# Side-chain requirements of a minibinder against NADH-quinone oxidoreductase subunit C

A tryptophan on one of the target's helices is the most distinctive residue of the site, which extends over neighbouring strands and loops. The target was NADH-quinone oxidoreductase subunit C from Planctomycetia, possibly a single domain of it, and the binder was a 67-residue miniprotein. All structures and rankings were computed, so statements about binding rest on predicted interface quality, untested by experiment.

Target sequence: MFSPTFEFSLLEQQLPGGSVRLVEATTGDSWIELKSHALRQACQLLRDHQDCQFNVLSDLTAVDWFSPAGKKPVIADPRFEVVYHLLSLSRRQTLTLKVILPRPGGDELSKDAELPEIPSIADLWLAANWHEREAFDMFGIRFKGHPDLRRILCPEDWEGYPLRKDYEFPLEYHGIRGR

Starting binder: MYYKFIFKSKFGKFYVTFPDLSDKTLKIRLYIFSEQLKEAGKFLSEEDKKEVFLEFVEFILKVKKKR

This is the structural model for those sequences.
């Protein structure tokens, strides 16, 4: 069980006030929460600083904190969360970062221009190129500055984002009846 | 729902998640891991890279068997 107090202190000294927060977990590893506007600077520091050297992005995922009507738990403030797991090979140390994003309401479809947005880090870790496309495809989260942001699992003309909690599978797609 | 796994290597834990367990998704994870080794590999011998990659292939095969 790790608490990234050193990394937090480093980021707190370098980033705009109020943009970084240490979240102490009661179970599992603690994490650093970032405002989206501070994400790129934080990642650059964590990757390149001699005492950090987080040279691997092991995973990038999204979480949909939404509860459909009539289901529990009731979530009063639905949101998306983008989760980054970093690894320093030399330190054998992992680090979790989280960015909270606004979550569009429960409408059936979201247009591309209305999607929540977070800066891309594909230029910092090449693995992010693949993972950002997947999160875009599955959740409808845009990654500003990604060199080729397009669906990777769903067909390009697929409507909706399958891992959103309010997603409904279409009745028909290209004349093929769905379930 | 993401399927969540941890691949443990002598260099640390790799969190590995999958939106589904289709062959396409598993193949993408192999590509991603290859990219991770290229980026990180300046500090690894070629022998270590080969060994860790083969271990990751075995991990993916175990995930495939769980479907």

Each round made one substitution in the running best binder and was compared with it.

## Round 1

Changing lysine 13 to valine, on the binder's second strand, ranked lower and was dropped. Lysine had rested against target Thr94, whereas valine kept no steady contact, perhaps for lack of reach. The backbone hydrogen bonds from binder Lys10 and Tyr15 to target Arg92 and Ser58 also disappeared.

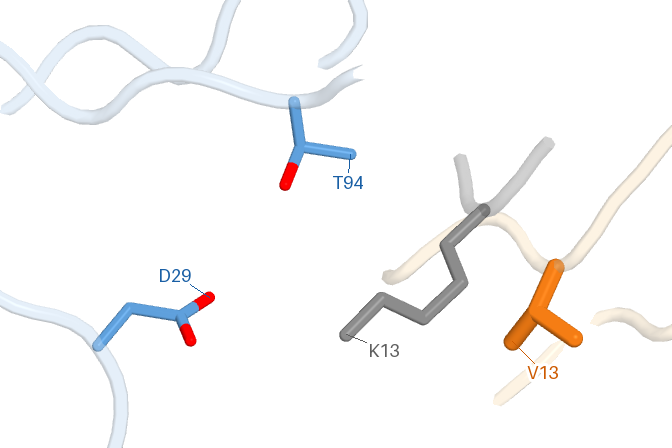
Lysine 13 to valine, with the old side chain gray, the new one orange and target Asp29 and Thr94 blue. Here and below, any dashes link polar atoms that lie close in one sampled model; a bond that most other predictions lack is treated as absent in the text.

## Round 2

Glutamine 36 to aspartate, in the binder's first helix, ranked worse and was discarded. Glutamine had touched target Val56 and Ala127 and hydrogen-bonded to the backbone of Leu57 and Ser58. Aspartate retained only Val56, suggesting that it was too short to span this gap.

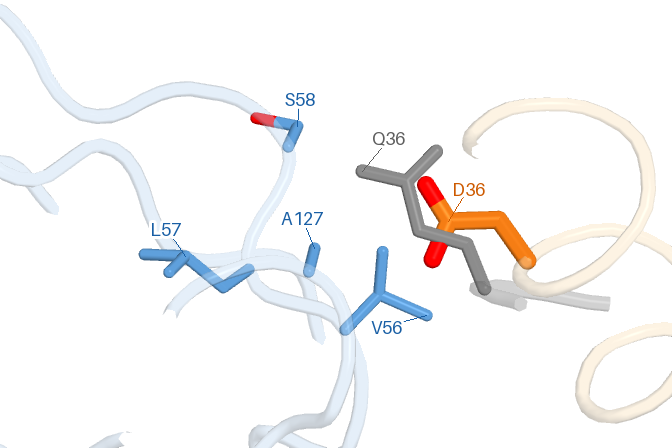
Glutamine 36 to aspartate, with target Val56, Leu57, Ser58 and Ala127.

## Round 3

Glutamate 39 to aspartate, a turn further along the helix, ranked far higher and became the running best. Both acids lay against target Trp125 and Leu126 and hydrogen-bonded to the Leu126 backbone, but aspartate also bonded to that of Ala127. The shorter side chain probably placed its carboxylate better against these backbone amides. Binder Ile28 also gained contact with target Trp130 and Leu153.

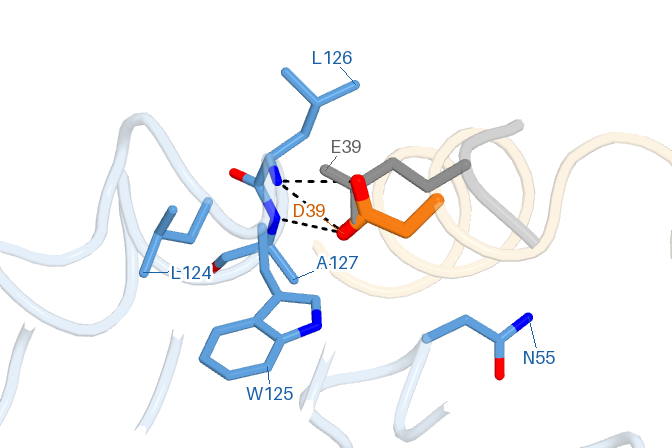
Glutamate 39 to aspartate, with target Asn55 and Leu124 to Ala127.

## Round 4

Isoleucine 32 to methionine was predicted to be neutral and was not kept. Either helix residue packed against target Trp130 and His131, so this aromatic surface appeared to accept a flexible hydrophobic chain as readily as a branched one.

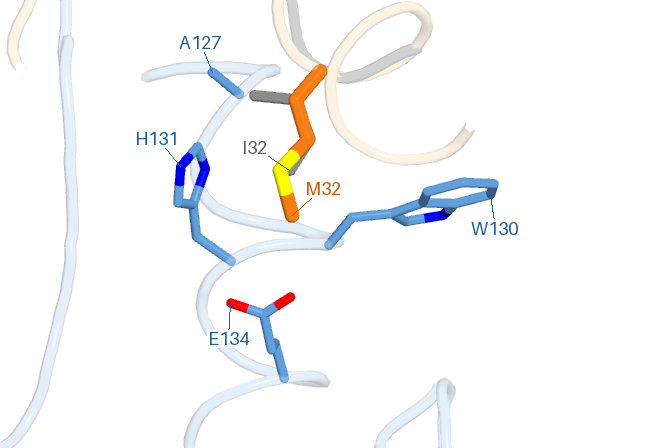
Isoleucine 32 to methionine, with target Ala127, Trp130, His131 and Glu134.

## Round 5

Replacing tyrosine 15 with lysine left the ranking about level, and tyrosine stayed. Its ring had extended from the second strand over target Asp59, His85 and Thr94, while lysine only grazed Asp59. The contacts did not explain why that loss cost so little.

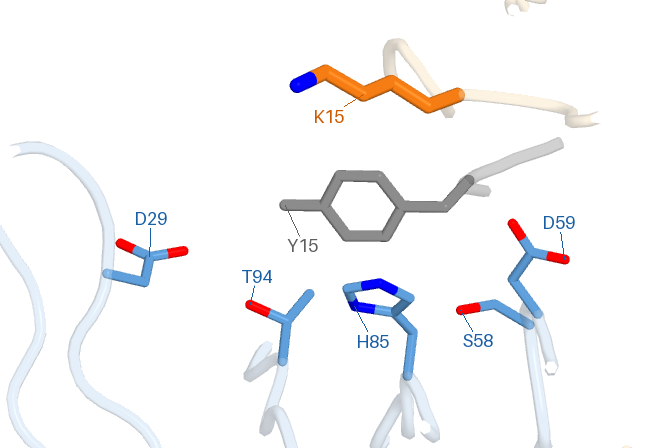
Tyrosine 15 to lysine, with target Asp29, Ser58, Asp59, His85 and Thr94.

## Round 6

Threonine 17 to serine, on the same strand, ranked better and was carried forward. Threonine had hydrogen-bonded to target Asp59 and packed against it and Thr61. Serine gave up the packing, kept the bond and added a backbone hydrogen bond to Asp59. Removing the methyl group may have let the strand settle closer.

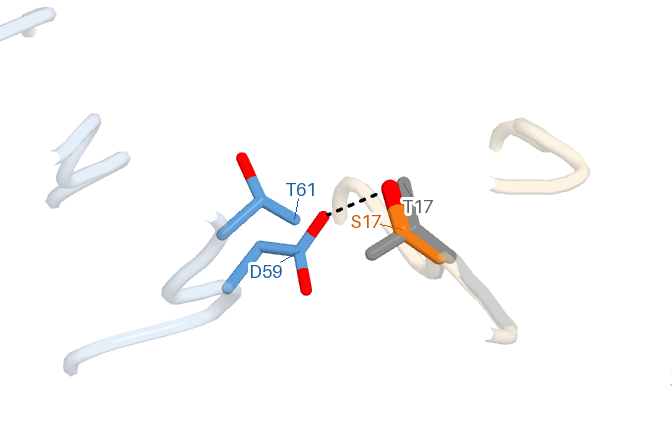
Threonine 17 to serine, with target Asp59 and Thr61.

## Round 7

With phenylalanine 14 changed to tyrosine, the design ranked much as before, so the running best stood. This strand residue still met target Ser58 and Leu87 but lost Val56. The added hydroxyl found no hydrogen-bond partner on this largely nonpolar patch.

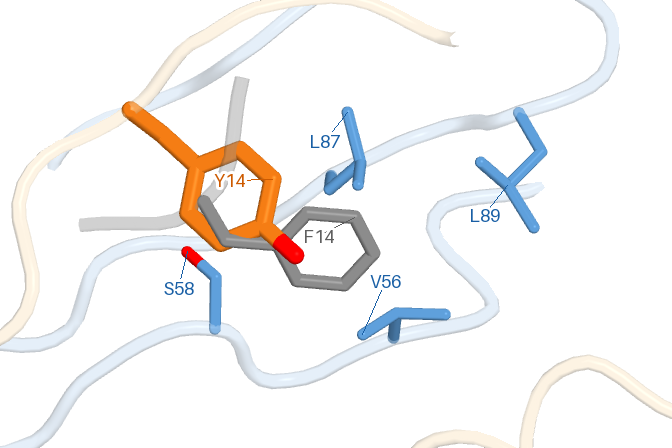
Phenylalanine 14 to tyrosine, with target Val56, Ser58, Leu87 and Leu89.

## Round 8

Isoleucine 28 to valine, in the first helix, made little difference to the ranking and was set aside. The smaller residue kept target Trp130 and Ile152 but no longer reached Leu153. The remaining hydrophobic packing seemed sufficient.

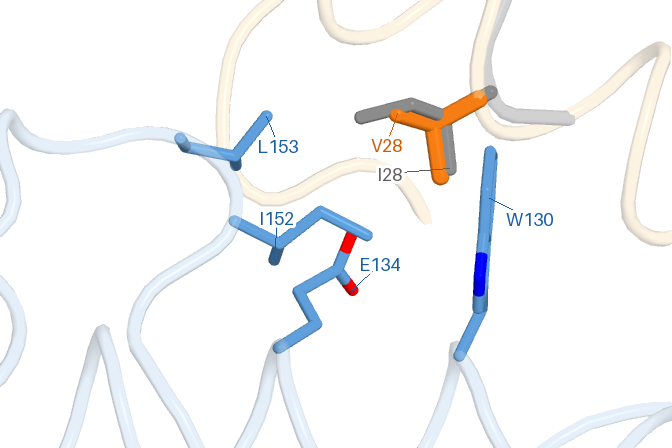
Isoleucine 28 to valine, with target Trp130, Glu134, Ile152 and Leu153.

## Round 9

The substitution of tyrosine 31 to phenylalanine was predicted to be neutral and was not adopted. Both rings leaned from the helix onto target Trp130, implying that the hydroxyl contributed little.

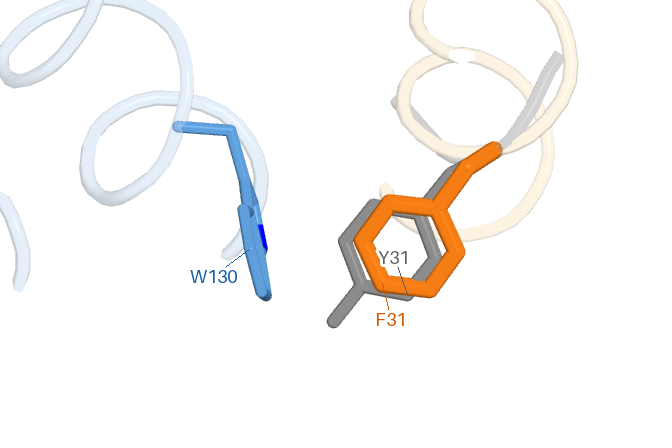
Tyrosine 31 to phenylalanine, with target Trp130.

## Round 10

Tyrosine 31 to leucine ranked about equally, leaving the running best unchanged. Leucine took over the contact with target Trp130, so an aromatic ring was apparently unnecessary.

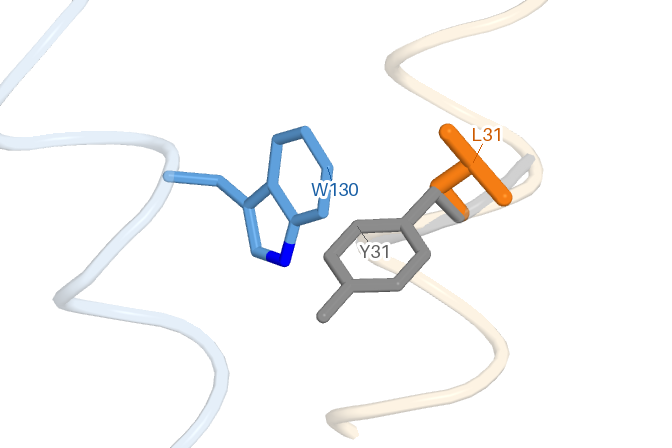
Tyrosine 31 to leucine, with target Trp130.

## Round 11

Alanine 40 to tyrosine, in the first helix, ranked far lower and was rejected. Alanine had only brushed target Asn55, Val56 and Leu89, and tyrosine gained no firm contact in its place. Further away, binder Tyr2 lost its hydrogen bond to the backbone of target Ala62, and binder Tyr15 left target Asp59. The bulky ring may have shifted the whole binder, though the local contacts did not establish this.

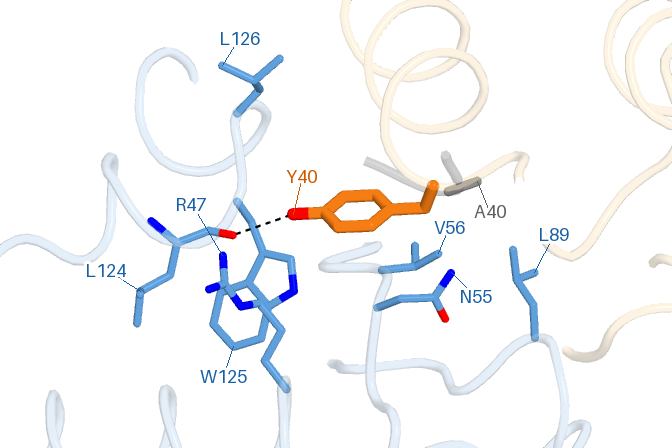
Alanine 40 to tyrosine, with target Arg47, Asn55, Val56, Leu89 and Leu124 to Leu126.

## Round 12

Glutamine 36 to glutamate was predicted to be neutral, and glutamine was retained. Glutamate packed against target Val56 and Ser58 without the former hydrogen bonds, while binder Arg29 picked up one to the Ser58 backbone. Since aspartate had also lost those bonds but ranked worse, length probably mattered more here than charge.

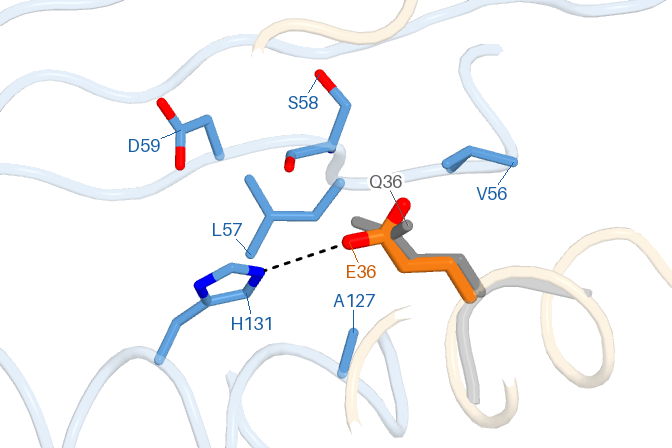
Glutamine 36 to glutamate, with target Val56 to Asp59, Ala127 and His131.

## Round 13

Tyrosine 2 to arginine, in the binder's N-terminal loop, was predicted to be deleterious and went no further. Tyrosine had nestled among target Thr61, Ala62, Phe139 and Leu163 and hydrogen-bonded to the Ala62 backbone. Arginine touched only Thr61, presumably because a flexible, charged chain suited this mostly hydrophobic patch poorly.

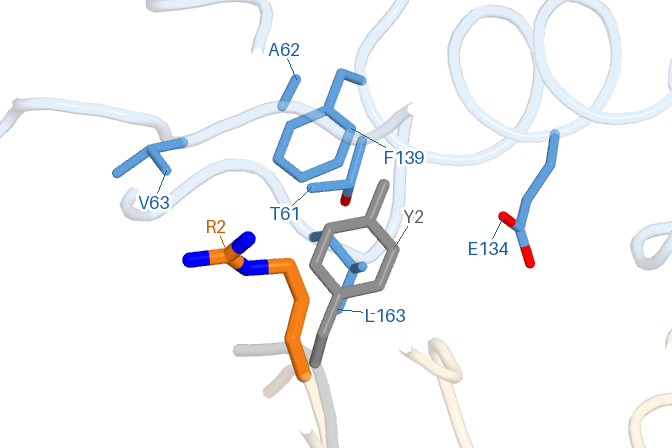
Tyrosine 2 to arginine, with target Thr61 to Val63, Glu134, Phe139 and Leu163.

## Round 14

Changing phenylalanine 43 to tyrosine, in the loop after the first helix, scarcely moved the ranking and was not kept. The ring stayed on target Ser90 but lost Leu89, a contact that appeared dispensable.

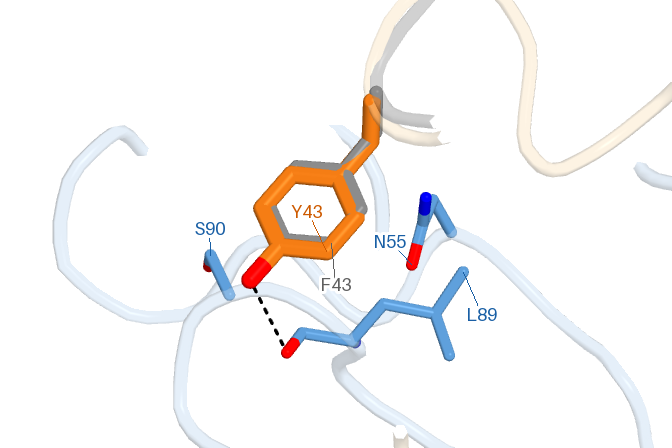
Phenylalanine 43 to tyrosine, with target Asn55, Leu89 and Ser90.

## Round 15

Tyrosine 15 to phenylalanine ranked on a par with the running best, which remained in place. Phenylalanine kept target Asp59 and His85 and touched Thr94, although the backbone hydrogen bond to Ser58 was absent. Taken with the lysine variant, this suggested a permissive position.

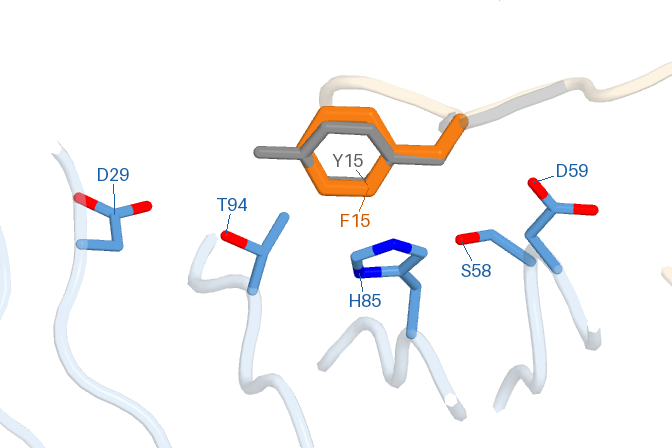
Tyrosine 15 to phenylalanine, with target Asp29, Ser58, Asp59, His85 and Thr94.

## Round 16

Tyrosine 31 to tryptophan ranked neither clearly higher nor lower and was passed over. Like tyrosine, phenylalanine and leucine, the larger ring met only target Trp130, so its extra surface seemed to go unused.

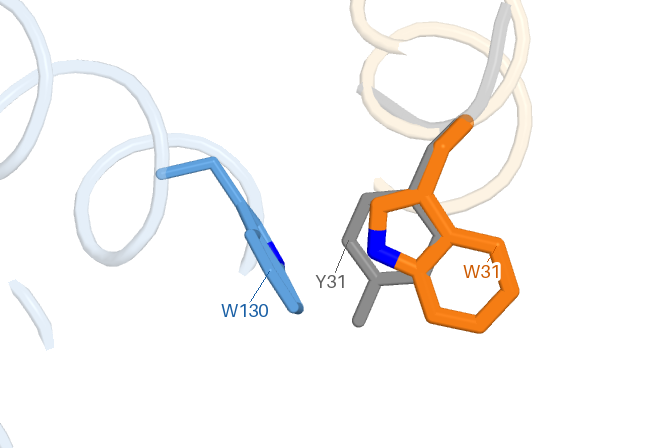
Tyrosine 31 to tryptophan, with target Trp130.

## Round 17

Arginine 29 to tyrosine, in the first helix, ranked worse, and arginine stayed. Its salt bridge with target Glu134 gave way to packing and a hydrogen bond, and binder Ser17 lost its backbone bond to target Asp59. An uncharged hydroxyl was probably a poor replacement for the positive charge.

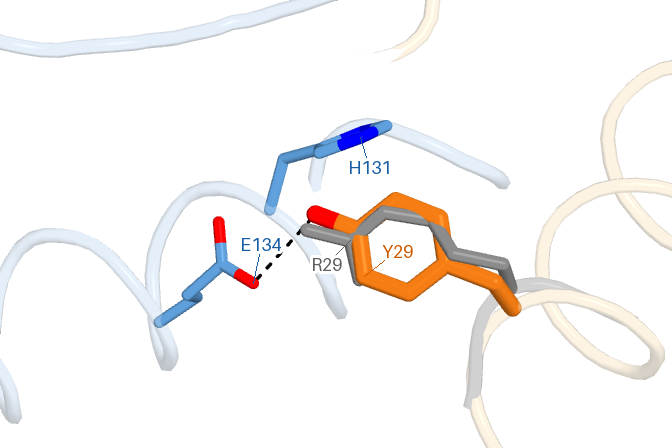
Arginine 29 to tyrosine, with target His131 and Glu134.

## The best design

The best design combined glutamate 39 to aspartate with threonine 17 to serine. It ranked far higher than the starting binder, and its interface was predicted with confidence.

Final binder: MYYKFIFKSKFGKFYVSFPDLSDKTLKIRLYIFSEQLKDAGKFLSEEDKKEVFLEFVEFILKVKKKR

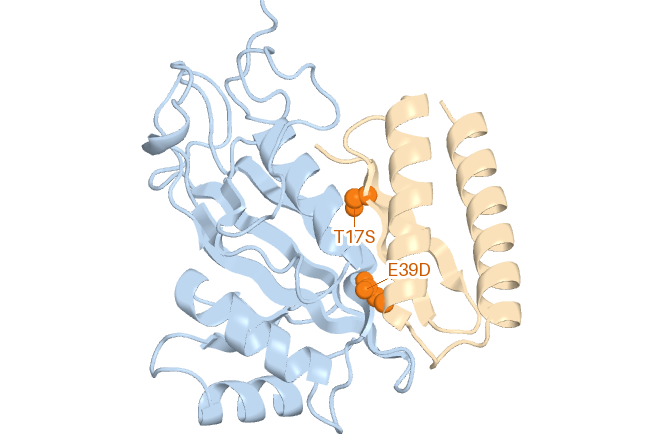
The final complex, with the target pale blue, the binder pale orange and the substituted side chains as orange spheres.

## What the target wants from a binder

The predictions favored short polar side chains at two binder positions: aspartate at 39, against the backbone of target Leu126 and Ala127, and serine at 17, beside target Asp59. Elsewhere they favored length, with lysine at 13 reaching target Thr94 and glutamine or glutamate at 36 lying by target Val56 and Ser58. They also preferred tyrosine at 2, against target Phe139 and Leu163, and arginine at 29, opposite target Glu134.

Around target Trp130, binder positions 28, 31 and 32 accepted every hydrophobic replacement tried, without predicted gain. Positions 14, 15 and 43 were similarly tolerant of the substitutions tested. The predictions argued against shortening 13 or 36, putting arginine at 2, removing the charge at 29 and, most strongly, replacing the small alanine at 40 with a bulky ring.